# Editing a nanobody against an archaeal TfoX domain

The surface this nanobody covers belongs to an archaeal TfoX N-terminal domain-containing protein. It spans strands bearing greasy and charged side chains, a glycine-rich loop and the end of a helix. Every structure and outcome here is a computed prediction, and none comes from an experiment.

Target sequence: MPSGANSLEKVRSVLPEITARKMMGEYLLYMDGILFGGIYDDRLLLKITKASSTMLKEYDSALPYDGGGEMILFSEPYDEELLKKVVMAMVPELRK

Starting nanobody: EVQLVESGGGLVQAGGSLRLSCVASGITIDHNEMAWYRQPPGNERDWVATIMGSRTEYADSVKGRFTVSRDNAKNTLYLQMNSLEPEDTATYYCWDGDRQIWGQGTLVTVSS

This is the structural model for those sequences.
């Protein structure tokens, strides 16, 4: 299912520094040029890293699409401070 | 030190086929969002095909003729190009969406 621009704007309101790339109706989300997650079927999914798995232990996992890798579903309503913290911690890990 | 290296380009007659390869090193590509682009002489780089998990999409100009796939064991992305036309002449680039990294390109020339 394609994702709507409203879903992207909700994430941008928390993380104004991100850039997005639309791909197959979904959004790939980048911080400092590094892909950290995406919006898939209007769901914010974050890559699994040491930081995200540690900080988001109570969050469910989900697949972005058939054949994709497992990700962490950052469900609404967004804990904005947690989202900022986790993405900033993930980026150095993903840059390597 | 993530690197993408394309190969398989060359000269082919119209109606012919080629298979391009893109070997990745420094990353595992088996879940990455990957694409092929092409740059015709004197023009901008154009999107050709994307693979995202089991899903694929193609530019209208190549639908039914080109197939993108990957081989996880070889950490390699492929582009099978059939029924080639002179308009397919371009340098073909592999792209990794996770790192936004480009390969060096491989030249495909389709003669009439």

Residues are numbered sequentially along each chain, without an antibody scheme. All edits are to the binder, and each trial builds on and is compared with the best design so far.

## p.Arg55Tyr and p.Asp98His

Arg55 in CDR2 touches the target's Met24 and Tyr65. Asp98 in CDR3 pairs backbones with target Leu35 and forms a salt bridge with Lys47. What if they become tyrosine and histidine?

The predicted effect is strongly negative. No reliable binding arrangement emerges, so neither edit can be singled out.

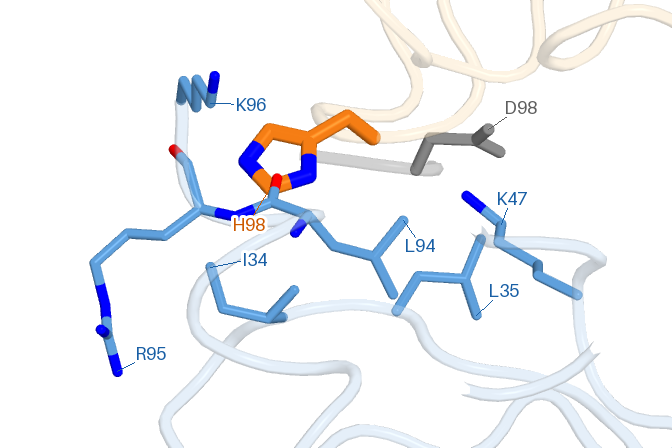
The site of p.Asp98His near target Leu35 and Lys47, with the old side chain gray, the new one orange and target residues blue. Each close-up shows one of several predicted models, with close polar atoms joined by dashes; the description keeps to bonds found in a majority of the models.

## p.Gly53Lys and p.Arg99Tyr

Gly53 in CDR2 just grazes the target's Tyr65 to Gly68 loop, while Arg99 in CDR3 hydrogen-bonds to the backbone of target Arg95 and Lys96. How do lysine and tyrosine fare here?

They underperform badly in silico, and the binder's placement is uncertain. Crowding by lysine or loss of arginine's bonds could be responsible.

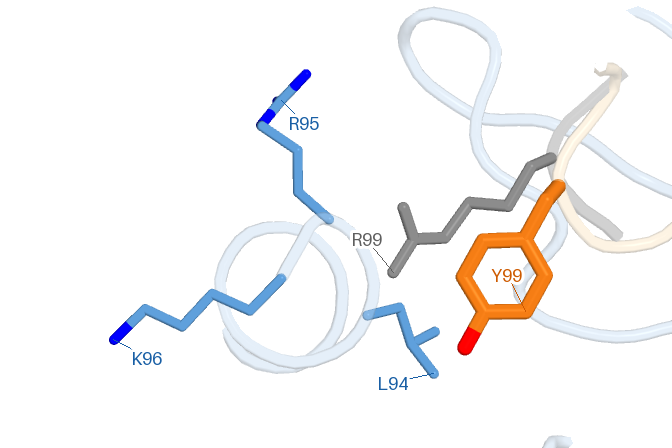
The p.Arg99Tyr variant laid onto the earlier pose, beside target Arg95 and Lys96.

## p.Asp98Arg

What happens when the binder's partner for target Lys47 turns from negative to positive?

Arginine is expected to reduce affinity sharply. The complex is unresolved, but trading attraction for repulsion is a plausible cause.

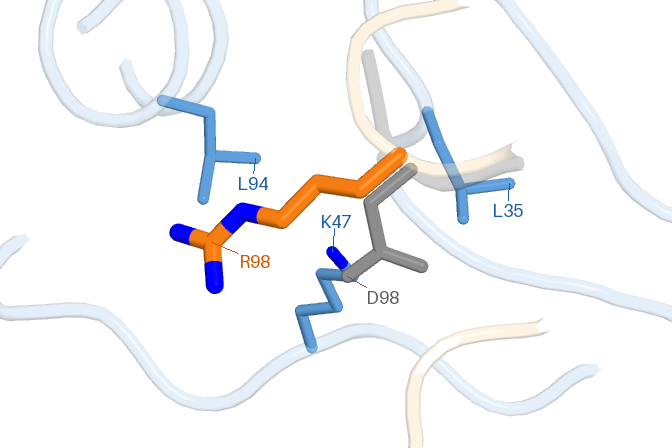
The p.Asp98Arg edit beside target Leu35 and Lys47.

## p.Ser54Arg and p.Gln100Met

Ser54 in CDR2 hydrogen-bonds to the backbone of target Asp66. Gln100 in CDR3 rests on target Tyr30 and bonds to Gly33's backbone. Do arginine and methionine suit these places?

The pair underperforms in silico, without a trustworthy pose. Methionine cannot replace glutamine's side-chain hydrogen bonding, though either edit may be at fault.

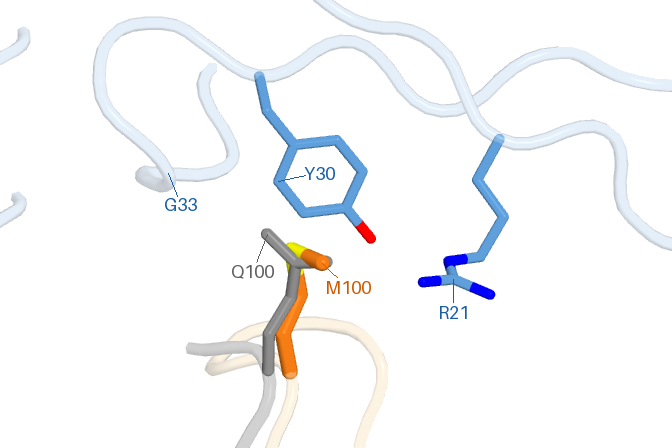
The p.Gln100Met edit near target Tyr30 and Gly33.

## p.Ser54Arg and p.Asp98Met

Suppose arginine again replaces the serine beside target Asp66, while methionine replaces the aspartate facing Lys47. What follows?

A large drop in affinity is predicted, and the docking is again uncertain. Methionine cannot form the salt bridge, which may explain part of it.

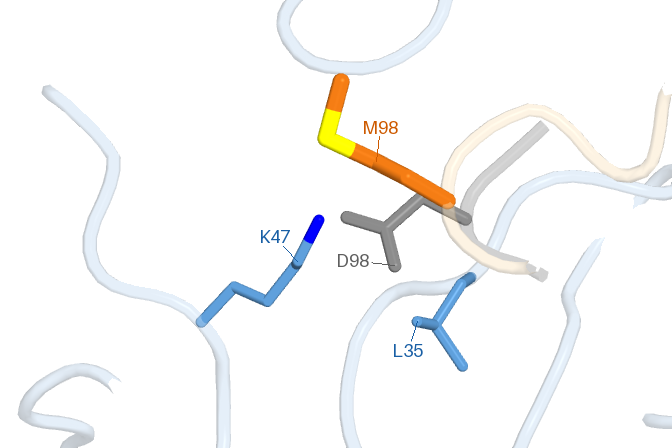
The p.Asp98Met variant laid onto the earlier pose, beside target Leu35 and Lys47.

## p.Met52Leu

Met52 in CDR2 lies against the target's Met24 and Tyr65. How does another hydrophobic residue, leucine, compare?

Its predicted effect is severely negative. With no dependable structure, we can only suspect that the shorter, branched side chain fits poorly.

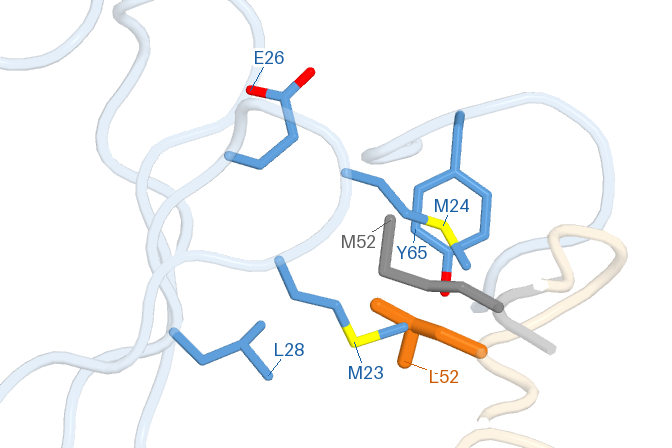
The p.Met52Leu edit among target Met23, Met24 and Tyr65.

## p.His31Asn and p.Arg99Leu

His31 in CDR1 bonds to the backbone of target Gly67 and leans on Gly68 and Gly69. Arg99 reaches the target's backbone at Arg95 and Lys96. What do asparagine and leucine bring?

They are expected to reduce affinity greatly, and no convincing complex forms. Losing the ring or arginine's hydrogen-bond donors could each matter.

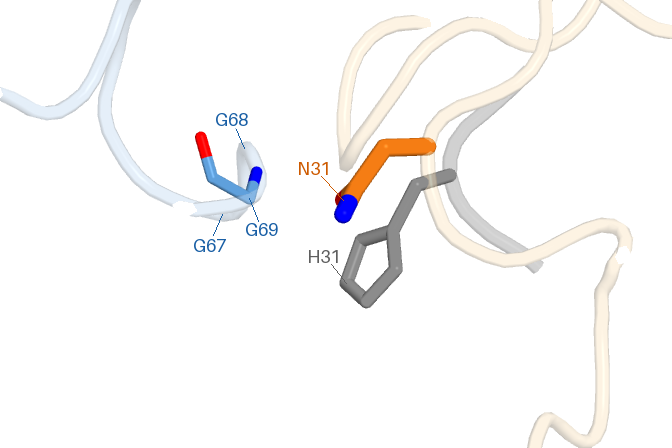
The p.His31Asn edit beside target Gly67, Gly68 and Gly69.

## p.Glu33Val

Glu33 in CDR1 touches target Leu28 and hydrogen-bonds to Tyr40 and Tyr65. What does a small, nonpolar valine do here?

It outperforms the starting design in silico by a wide margin and is carried forward. Val33 gives up those bonds and nestles against target Met23 and Leu28. Burying a charge beside this greasy patch probably cost more than the bonds repaid.

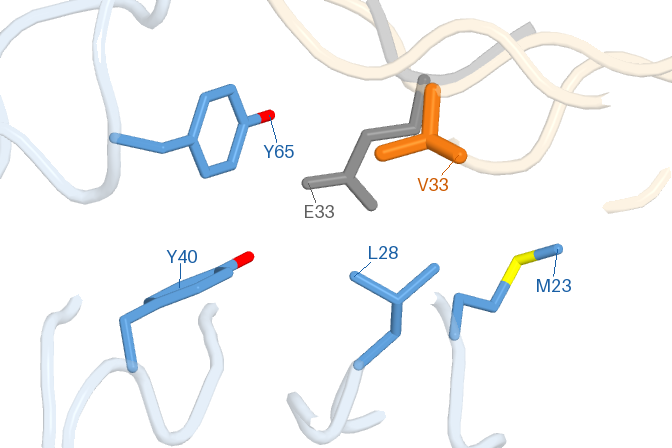
The p.Glu33Val edit among target Met23, Leu28, Tyr40 and Tyr65.

## p.Asp98Arg with Val33 in place

Asp98 still pairs with target Leu35 and Lys47. How does arginine fare in this background?

The predicted effect is again strongly negative. Arg98 sits close to the positive Lys47 and loses the Leu35 contacts, supporting the repulsion argument. The binder's Gln100 also loses its bond to target Gly33.

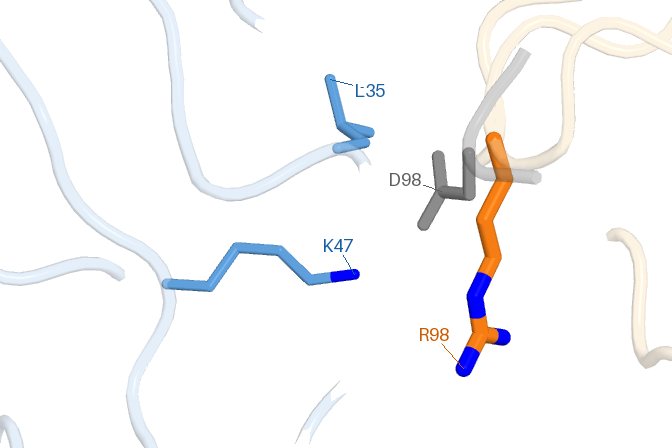
The p.Asp98Arg edit with target Leu35 and Lys47.

## p.Met52Tyr and p.Trp95Gln

Met52 touches target Met24 and Tyr65, and Trp95 in CDR3 lies against target Arg21 and Met23. What if tyrosine and glutamine take over?

Predicted affinity is essentially unchanged, and the edits are not kept. Tyr52 contacts target Met23 and Tyr65, and Gln95 hydrogen-bonds to Arg21, but the binder's His31 lets go of the glycine-rich loop. Gains and losses may cancel.

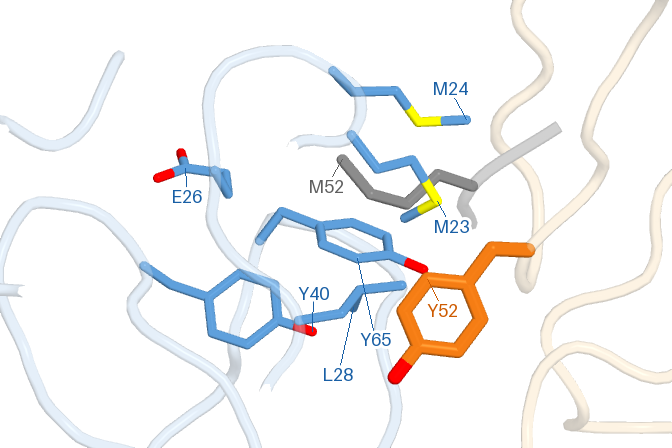
The p.Met52Tyr edit among target Met23, Met24 and Tyr65.

## p.Thr50Val and p.Asp98Asn

Thr50 in CDR2 touches target Met23 and Met24, and Asp98 bridges to Lys47. Valine and asparagine keep their shapes, but does the chemistry matter?

This design underperforms in silico. Val50 retains both methionine contacts and Asn98 still pairs with Leu35, so the missing salt bridge is the likeliest cause, though the edits are not separated.

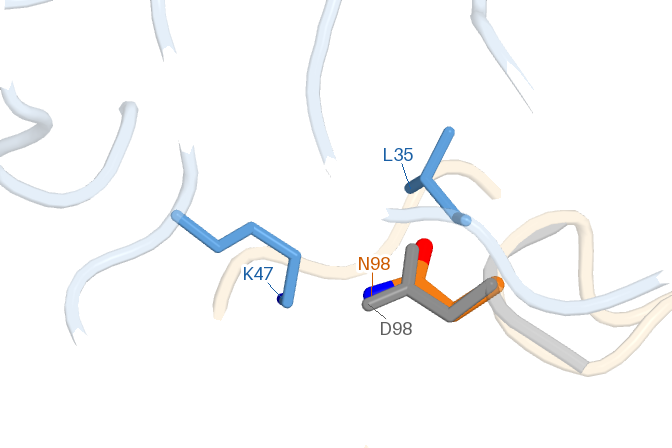
The p.Asp98Asn edit beside target Leu35 and Lys47.

## p.Ser54Asp

Ser54 pairs backbones with target Asp66 and rests against it. What comes of placing a second aspartate there?

The predicted effect is neutral, so serine stays. Asp54 keeps the same contacts, perhaps because a backbone bond depends little on side-chain charge.

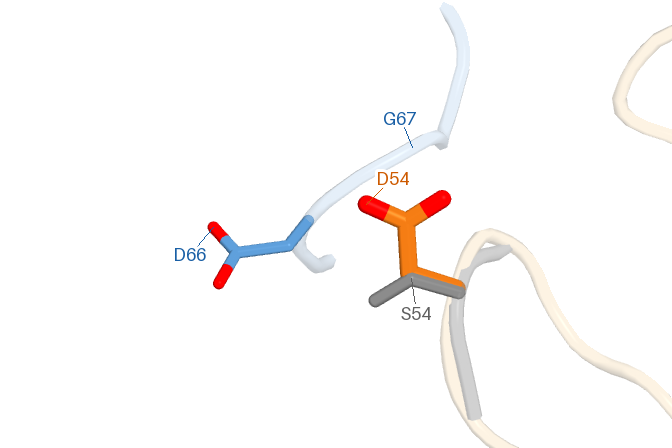
The p.Ser54Asp edit beside target Asp66 and Gly67.

## p.Arg99Trp

Arg99 bonds to the target's backbone at Arg95 and Lys96. How does a broad tryptophan ring compare?

It is expected to reduce affinity. Trp99 lies against Lys96 without those bonds, and the binder's Asp98 loses its backbone pairing with target Leu35. Arginine may therefore help hold CDR3 in position.

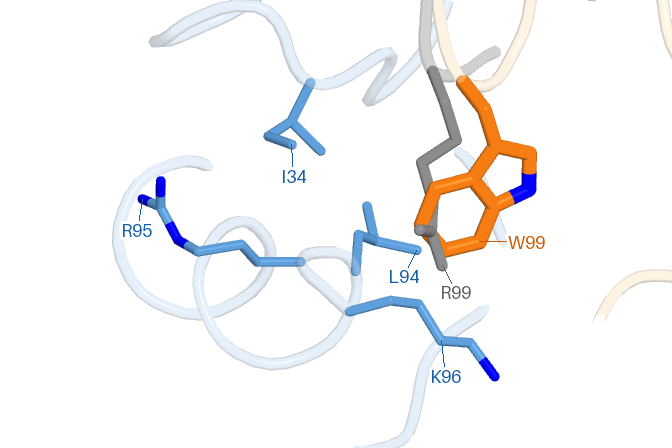
The p.Arg99Trp edit near target Arg95 and Lys96.

## p.Thr50Asp and p.Glu57Asp

In CDR2, Thr50 touches target Met23 and Met24, and Glu57 touches Met24. What if both become aspartate?

The pair is expected to enhance affinity, and both edits are kept. Asp50 touches Met23 and Asp57 touches Met24, which hardly explains the gain. The benefit may be indirect: the binder's Met52 now reaches Met23, and its Arg55 trades a bond to Met24's backbone for a salt bridge with target Glu26.

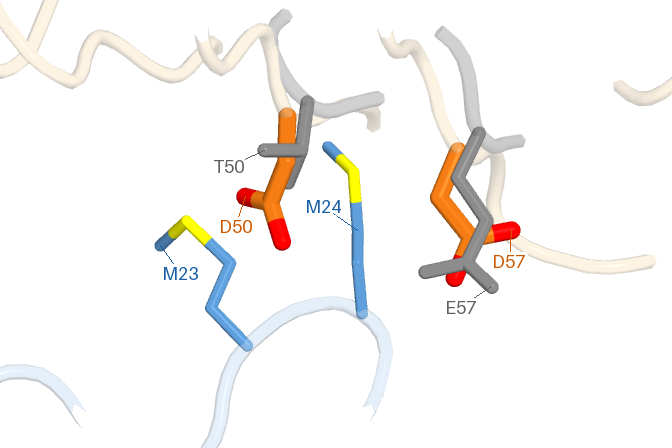
The p.Thr50Asp and p.Glu57Asp edits beside target Met23 and Met24.

## p.Trp95Asp

Trp95 lies against the target's positive Arg21. What does a negative aspartate do in its place?

It underperforms heavily in silico. Asp95 does form a salt bridge with Arg21, but the binder's Ser54 loses a bond to target Asp66 and its Arg55 leaves Tyr65. Since neutral glutamine was tolerated alongside Tyr52, the trouble may be a short, charged side chain that is costly to strip of water.

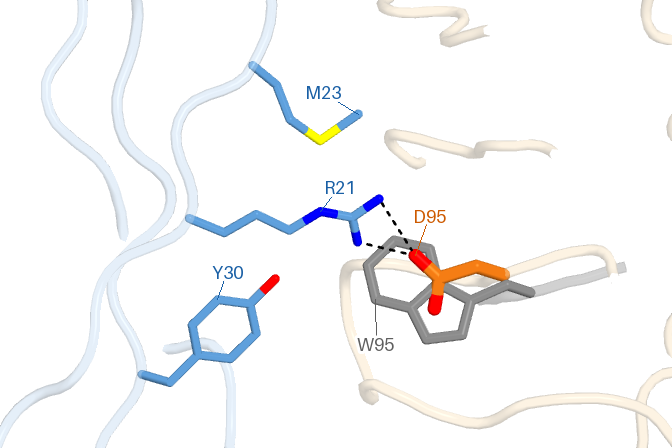
The p.Trp95Asp edit among target Arg21, Met23 and Tyr30.

## p.Asp30Arg and p.Ser54His

Asp30 in CDR1 has no lasting target contact, while Ser54 bonds to the backbone of target Asp66. How do arginine and histidine change things?

The predicted effect is positive, and both are kept. His54 preserves the backbone pairing, hydrogen-bonds to Asp66 and lies against it and Gly67, although the binder's His31 loses its bond to Gly67. Arg30 makes no lasting contact either. Histidine is the more visible explanation, but neither edit is tested alone.

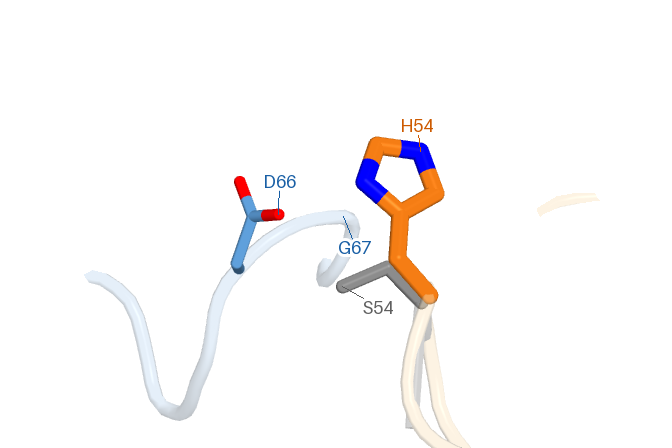
The p.Ser54His edit beside target Asp66 and Gly67.

## The resulting design

The best design overall carries p.Asp30Arg, p.Glu33Val, p.Thr50Asp, p.Ser54His and p.Glu57Asp. It greatly outperforms the start in silico, with a confidently modelled interface.

Final nanobody: EVQLVESGGGLVQAGGSLRLSCVASGITIRHNVMAWYRQPPGNERDWVADIMGHRTDYADSVKGRFTVSRDNAKNTLYLQMNSLEPEDTATYYCWDGDRQIWGQGTLVTVSS

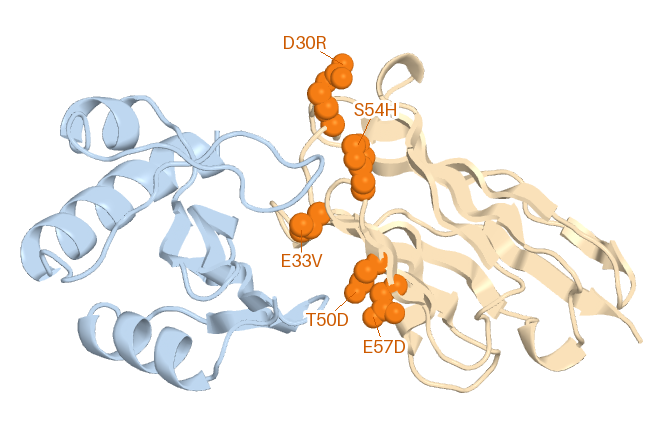
The whole final complex, with the target pale blue, the binder pale orange and side chains that differ from the start as orange spheres.

## What this target wants

The predictions favor a small hydrophobic residue at binder position 33, against target Met23 and Leu28. In CDR3, they favor Asp98 facing Lys47, Arg99 reaching the target's backbone near Lys96, and tryptophan over aspartate at 95.

In CDR2, they favor methionine at 52, with tyrosine tolerated alongside Gln95. Aspartates at 50 and 57 are favored as a pair, as is His54 with Arg30, and position 54 keeps its backbone pairing with target Asp66.

They argue against a positive charge at binder position 98, leucine at 52 and tryptophan at 99. They also caution against judging by polar contacts alone: the largest predicted gain removes hydrogen bonds, while a new salt bridge at 95 accompanies a large predicted loss.